The target is a DUF2087 domain-containing protein from Mycoplasmatota, and the binder is a nanobody, a single antibody domain that binds mainly through three loops: CDR1, CDR2 and CDR3.

Target sequence: MKFDISDDDFNAFLETYVLSRTPLKFKEVPAKEKRKYMMLCMIIHHIDPTKIYHEFELNDILKPMVDDYVMIRRYLVDYGFLNREIDGSKYWVDCDLTEYSKFNKA

Starting binder sequence: QVQLQESGGGLVQPGGSLRLSCAASGSSEILYLMGWYRQAPGKQRELVAAINKYGYTNYADSVKGRFTISRDNAKNTVYLQMNSLKPEDTAVYYCTAFEASRNREYWGQGTQVTVSS

Nothing here was measured in a lab: the structures are computed, and each effect was called from a structure prediction model's own score for the interface. Residues are numbered sequentially along each chain.

**Trial 1: Y56A**

The first template was the starting binder. The mutation replaced Y56, in CDR2, with alanine. Y56 packed against P49 and L97 of the target, and its side chain H-bonded to the backbone of T98.

If you make Y56A in this binder, predicted binding to the target goes up. A56 kept only the packing against P49. Losing contacts while gaining predicted strength suggests that the bulky tyrosine was a poor fit here, and that a small side chain sits more easily beside P49. Y56A joined the template.

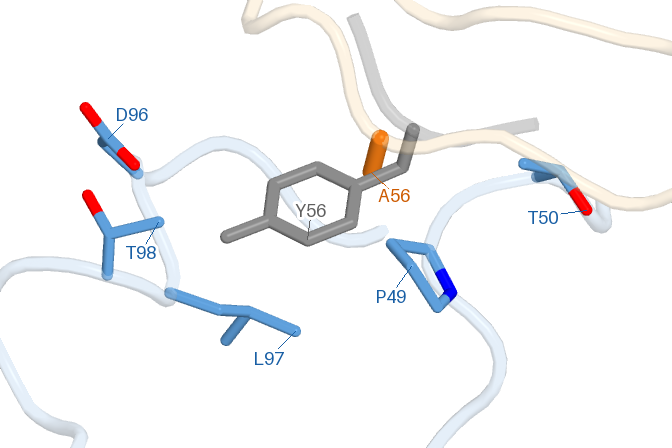
Close-up of Y56A, with the old side chain in gray, the new one in orange and target residues P49, T50, D96, L97 and T98 in blue. The close-ups each come from a single predicted structure, whose polar contacts are dashed; the text counts only contacts that most of the models share.

**Trial 2: F98Y**

This mutation added a hydroxyl group to the ring of F98, in CDR3. In the template, F98 packed against I52 and W92 of the target, both largely nonpolar side chains.

F98Y has no effect on predicted binding. Y98 still packed against I52, but its contact with W92 was no longer seen. The likely reason for the small effect is that tyrosine keeps the aromatic ring, which may do most of the work at this position. The template stayed as it was, with F98.

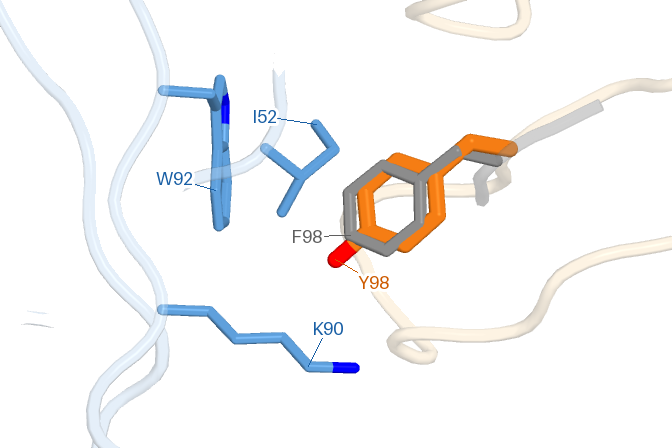
Close-up of F98Y beside target residues I52, K90 and W92.

**Trial 3: Y54E/A100Y**

Two mutations were made together. In CDR2, Y54 became glutamate; in CDR3, A100 became tyrosine. Y54 H-bonded to D94 of the target, both to its side chain and to its backbone, and packed against D94, C95 and D96. A100 packed against W92.

Against the target, Y54E/A100Y makes for a much worse binder, by prediction. The model could not place the complex with confidence, so there are no new contacts to interpret. Glutamate would have brought negative charge towards D94 and D96, which may have hurt, but the large tyrosine at 100 could equally be to blame. The pair cannot be separated, and the template was kept.

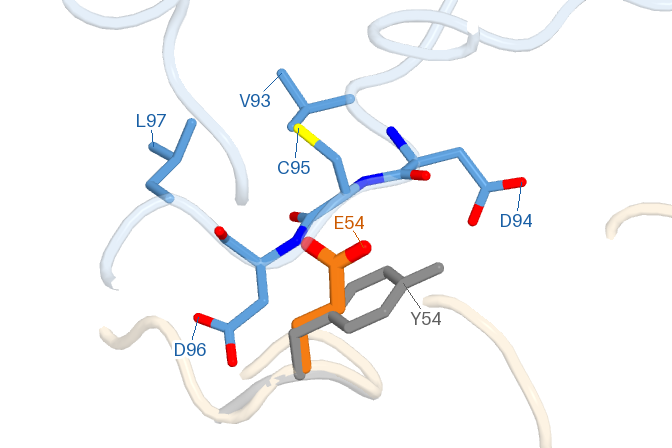
Close-up of Y54E, laid onto the earlier design's pose, near target residues V93, D94, C95, D96 and L97.

**Trial 4: Y54R**

Here Y54 was changed alone, to arginine. The template's tyrosine still had its H-bonds to D94 and its packing against D94, C95 and D96. Arginine is long and positively charged, the opposite charge to the two aspartates.

Predicted binding to the target under Y54R is severely impaired. Again the model settled on no trustworthy arrangement, so the new contacts are unknown. Since a positive charge failed beside acidic residues, charge alone is a poor guide to this position. Loss of the aromatic ring is a more plausible cause. Y54 remained in the template.

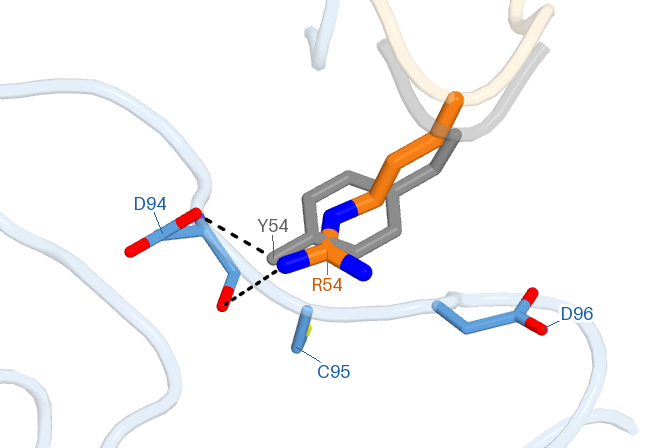
Close-up of Y54R near target residues D94, C95 and D96.

**Trial 5: S101T**

S101, in CDR3, became threonine, which keeps the hydroxyl and adds a methyl group. In the template, S101 made only marginal contact with E85 of the target.

The verdict on S101T is unchanged binding, as predicted. T101 had no lasting contact with the target, while the binder's N103 picked up an H-bond to E85. With so little resting on position 101 to begin with, a small change there probably had little to disturb. The template did not change.

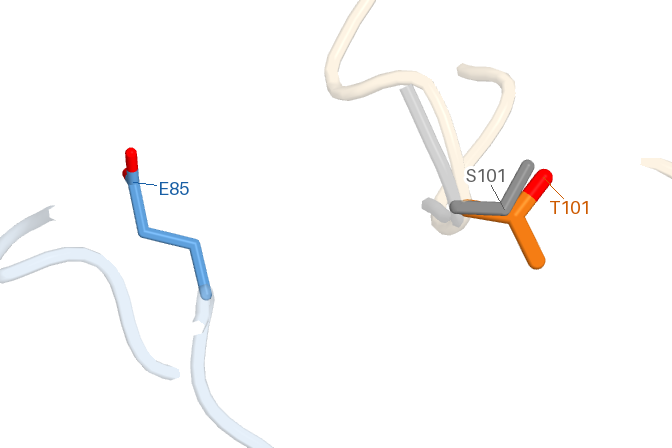
Close-up of S101T near target residue E85.

**Trial 6: A50Q**

A50, in CDR2, became glutamine, a longer and polar side chain. In the template, A50 only grazed T50 of the target.

The A50Q substitution reduces predicted affinity for the target. Q50 also did no more than graze T50, so the contacts do not explain the loss. The extra length or polarity may carry a cost that a contact list misses. The template kept A50.

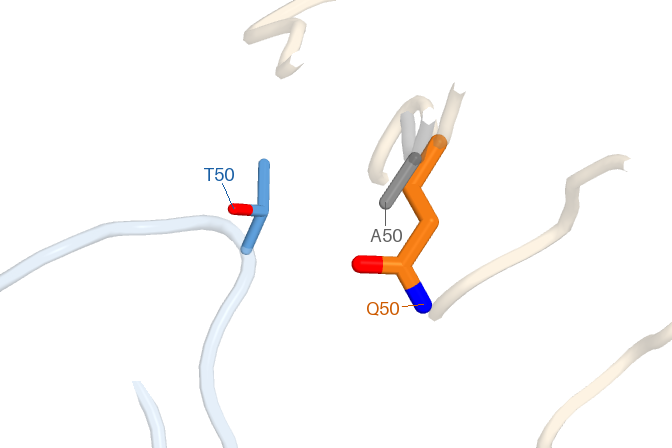
Close-up of A50Q beside target residue T50.

**Trial 7: Y32D**

Y32, in CDR1, became aspartate, exchanging a large aromatic side chain for a short, negatively charged one. Y32 packed against I52, W92 and V93 of the target, and its side chain H-bonded to the backbone of P49 and V93.

If you make Y32D in this binder, predicted binding to the target goes up. The direct contacts argue against this: those of Y32 disappeared, and D32 sat close to D94, which carries the same charge. Elsewhere, the binder's A50 now packed against T50, and N103 H-bonded to E85. Those gains may have contributed, but the contacts do not settle the matter. Y32D was carried forward.

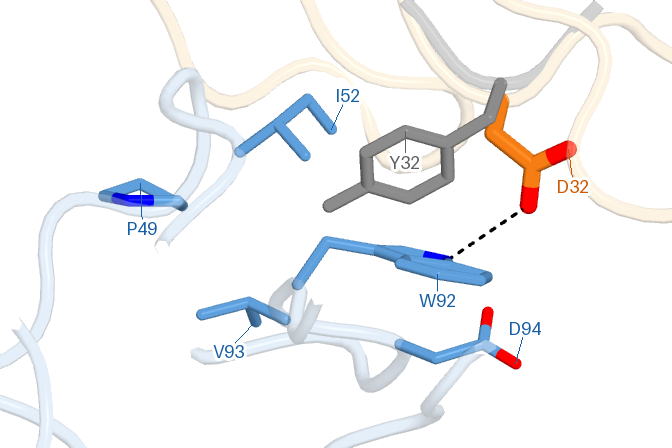
Close-up of Y32D near target residues P49, I52, W92, V93 and D94.

**Trial 8: Y54F/A100G**

Two mutations were combined. Y54F, in CDR2, removed the hydroxyl from a ring that H-bonded to D94 and packed against D94, C95 and D96. A100G, in CDR3, removed the methyl group that packed against W92.

Y54F/A100G improves predicted binding. F54 lost the H-bonds but kept all three packing contacts, while G100 barely reached W92. The binder's D32 now packed against W92. The ring at 54 seems able to serve without its hydroxyl, at least in this pairing, but the gain cannot be assigned to either mutation. Both entered the template.

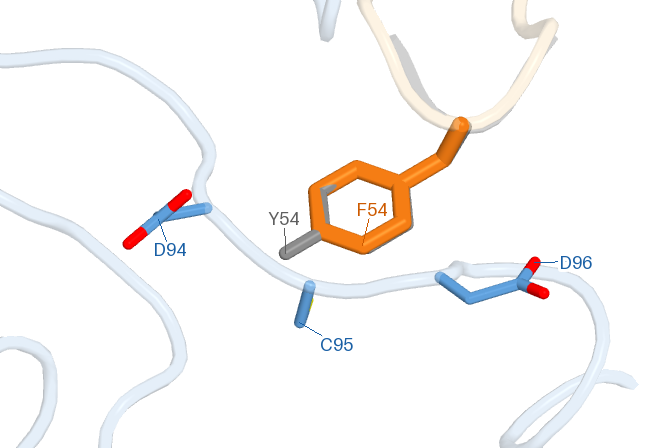
Close-up of Y54F against target residues D94, C95 and D96.

**Trial 9: N52G/E105A**

This pair removed two polar side chains. N52, in CDR2, H-bonded through its side chain to the backbone of P49. E105, in CDR3, lightly touched I52 and K90 of the target.

Against the target, N52G/E105A makes for a much worse binder, by prediction. G52 made only faint contact with P49 and T50, and A105 had no steady contact. Glycine has no side chain with which to replace the lost H-bond, which may account for part of the drop. How much belongs to E105A was unclear, and the template kept both original residues.

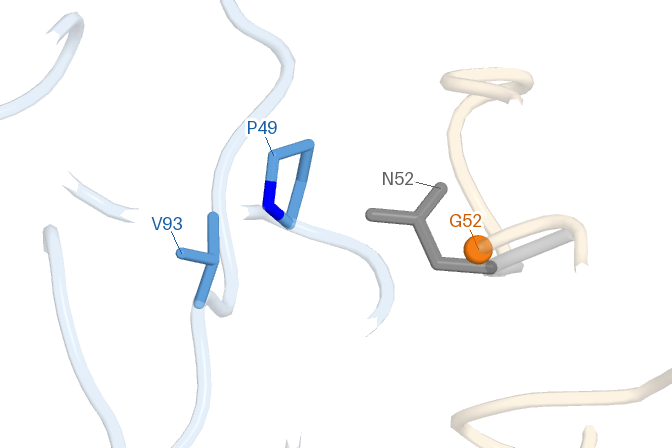
Close-up of N52G near target residues P49 and V93.

**Trial 10: N103A**

N103, in CDR3, became alanine. In the template, N103 H-bonded to E85 and K90 of the target and packed against both.

Binding to the target under N103A is improved, according to the prediction. A103 packed against E85 and W92, and its own backbone H-bonded to K90. One possible reason is that a small, nonpolar side chain suits the neighborhood of W92 better than a polar one. N103A became part of the template.

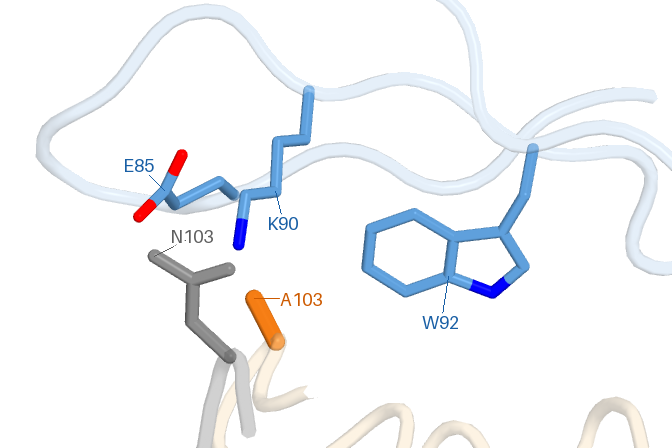
Close-up of N103A near target residues E85, K90 and W92.

**Trial 11: F54I**

F54, in CDR2, became isoleucine, which is also nonpolar but has no ring. F54 packed against D94, C95 and D96 of the target.

The verdict on F54I is strongly reduced binding, as predicted. I54 still packed against C95 and D96 but lost D94. Being nonpolar was evidently not enough for the model; the flat aromatic ring probably matters here. F54 was retained.

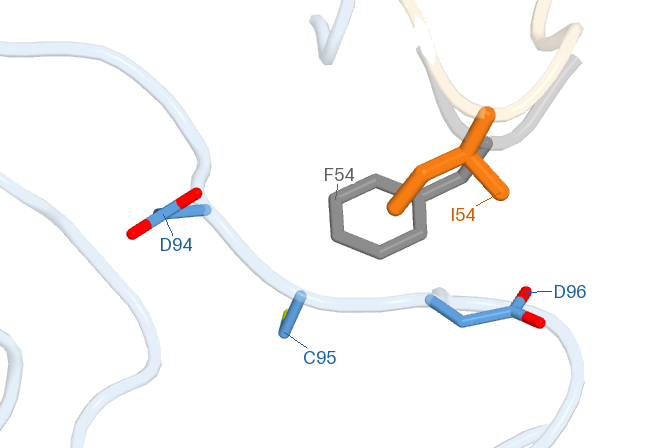
Close-up of F54I against target residues D94, C95 and D96.

**Trial 12: A56V**

A56, the CDR2 alanine introduced earlier, became valine, which is somewhat larger and still nonpolar. A56 packed against P49 of the target.

The A56V substitution reduces predicted affinity for the target. V56 packed against P49 just as A56 had, so the listed contacts do not account for the loss. Together with the earlier result for tyrosine, it hints that added bulk is unwelcome here. The template kept A56.

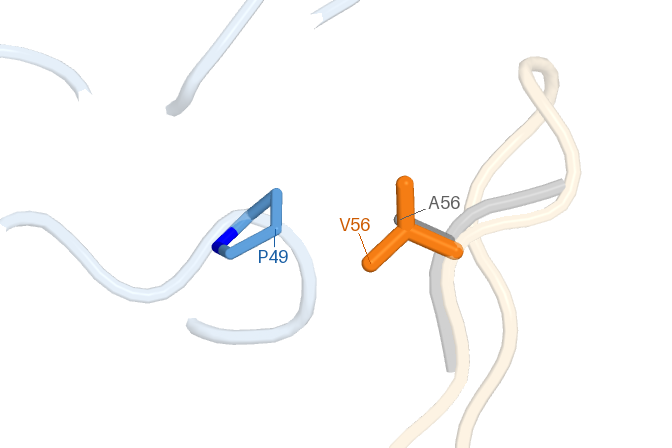
Close-up of A56V beside target residue P49.

**Trial 13: F98W**

F98, in CDR3, became tryptophan, a larger aromatic residue. F98 packed against I52 and W92 of the target.

If you make F98W in this binder, predicted binding to the target stays put. W98 kept both contacts, but the binder's A103 lost its packing against W92 and its backbone H-bond to K90. Keeping an aromatic ring at 98 may have offset those losses. F98 stayed in the template.

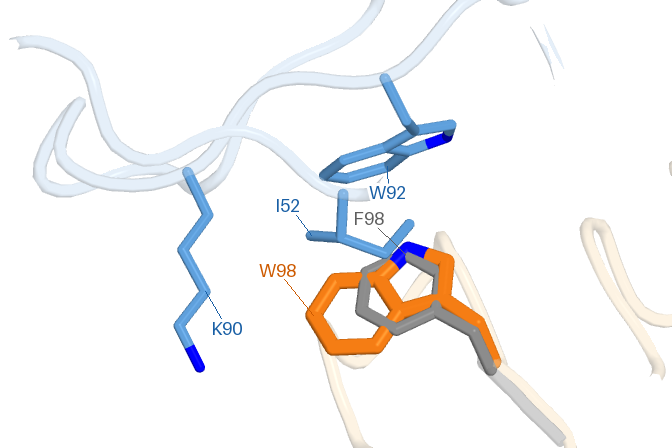
Close-up of F98W near target residues I52, K90 and W92.

**Trial 14: A50D**

A50, in CDR2, became aspartate, adding a negative charge. In the template, A50 packed against T50 of the target.

A50D weakens predicted binding, and by a large margin. D50 formed a salt bridge with K90, yet the whole pose shifted and the binder's N58 lost its H-bond to D48. The new charge pair probably did not repay the cost of that rearrangement. The template was unchanged.

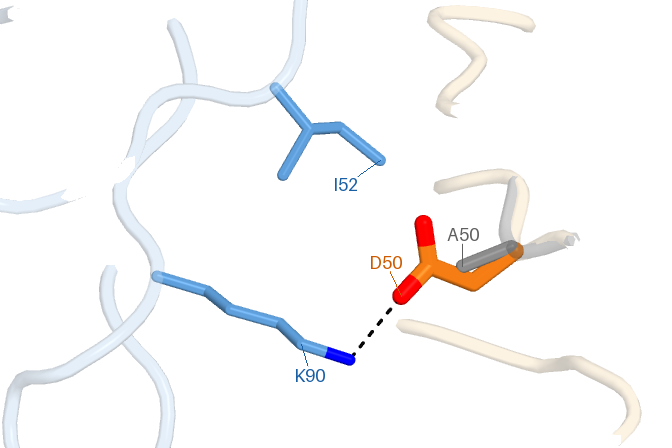
Close-up of A50D near target residues I52 and K90, with the old binder laid onto the new pose.

**Trial 15: N52G**

N52G was now made without E105A. N52, in CDR2, still H-bonded through its side chain to the backbone of P49.

Against the target, N52G makes for a worse binder, by prediction. G52 only brushed P49 and T50. Elsewhere in the binder, A50 lost its packing against T50 and F54 its packing against D94, while F98 gained contact with K90. Loss of the asparagine side chain and its H-bond is the likely cause. The template kept N52.

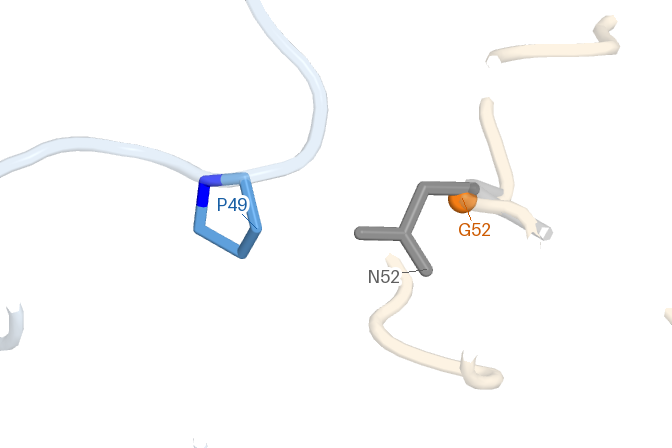
Close-up of N52G near target residue P49.

**Trial 16: F54L**

F54, in CDR2, became leucine, another nonpolar side chain without a ring. F54 packed against D94, C95 and D96 of the target.

Binding to the target under F54L is predicted to be impaired. L54 kept C95 and D96 but lost D94, the same contact pattern as isoleucine, though the predicted loss was less severe. Again, a missing aromatic ring is the simplest explanation. F54 stayed.

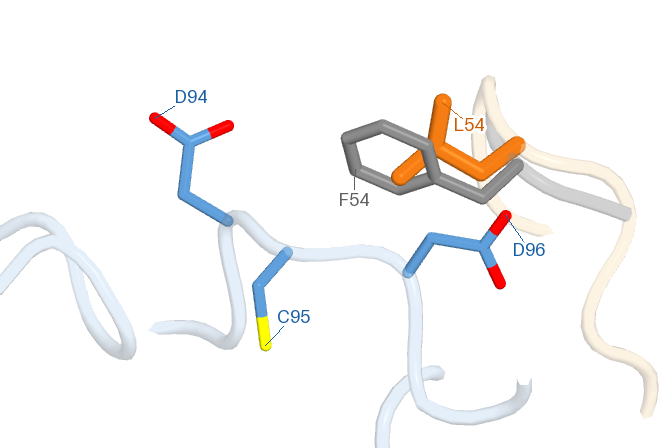
Close-up of F54L against target residues D94, C95 and D96.

**What this target wants from a binder**

The best design was the template left by N103A. It carries Y32D, Y54F, Y56A, A100G and N103A, and is predicted to bind far better than the starting binder.

Final binder sequence: QVQLQESGGGLVQPGGSLRLSCAASGSSEILDLMGWYRQAPGKQRELVAAINKFGATNYADSVKGRFTISRDNAKNTVYLQMNSLKPEDTAVYYCTAFEGSRAREYWGQGTQVTVSS

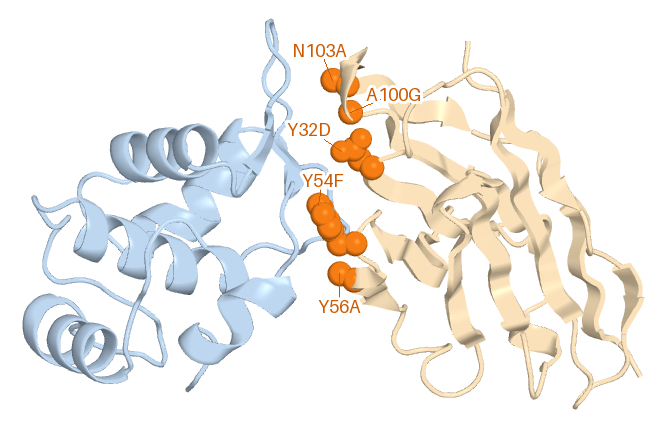
The whole final complex, with the target in pale blue, the binder in pale orange and the side chains that differ from the start as orange spheres.

The predictions favor an aromatic residue at position 54, against D94, C95 and D96 of the target. Phenylalanine served well there; arginine, isoleucine and leucine did not, and glutamate failed in a pair. Position 98, facing I52 and W92, also favors a ring, with phenylalanine, tyrosine and tryptophan about equal.

Position 52 favors asparagine, whose side chain H-bonds to the backbone of P49. Positions 50 and 56, beside T50 and P49, favor alanine: avoid glutamine or aspartate at 50, and valine or tyrosine at 56. At 103, alanine was preferred to asparagine near E85, K90 and W92.

Other lessons are looser. Aspartate beat tyrosine at 32 for reasons the contacts leave open. Glycine at 100 was tested only alongside Y54F, and tyrosine there only alongside Y54E. L33, packing against T50 and I52, and K53, in a salt bridge with D94, were never varied; keeping them is sensible but untested.

The broader caution is that more contacts, or a new salt bridge, did not guarantee a better prediction. Fit came first.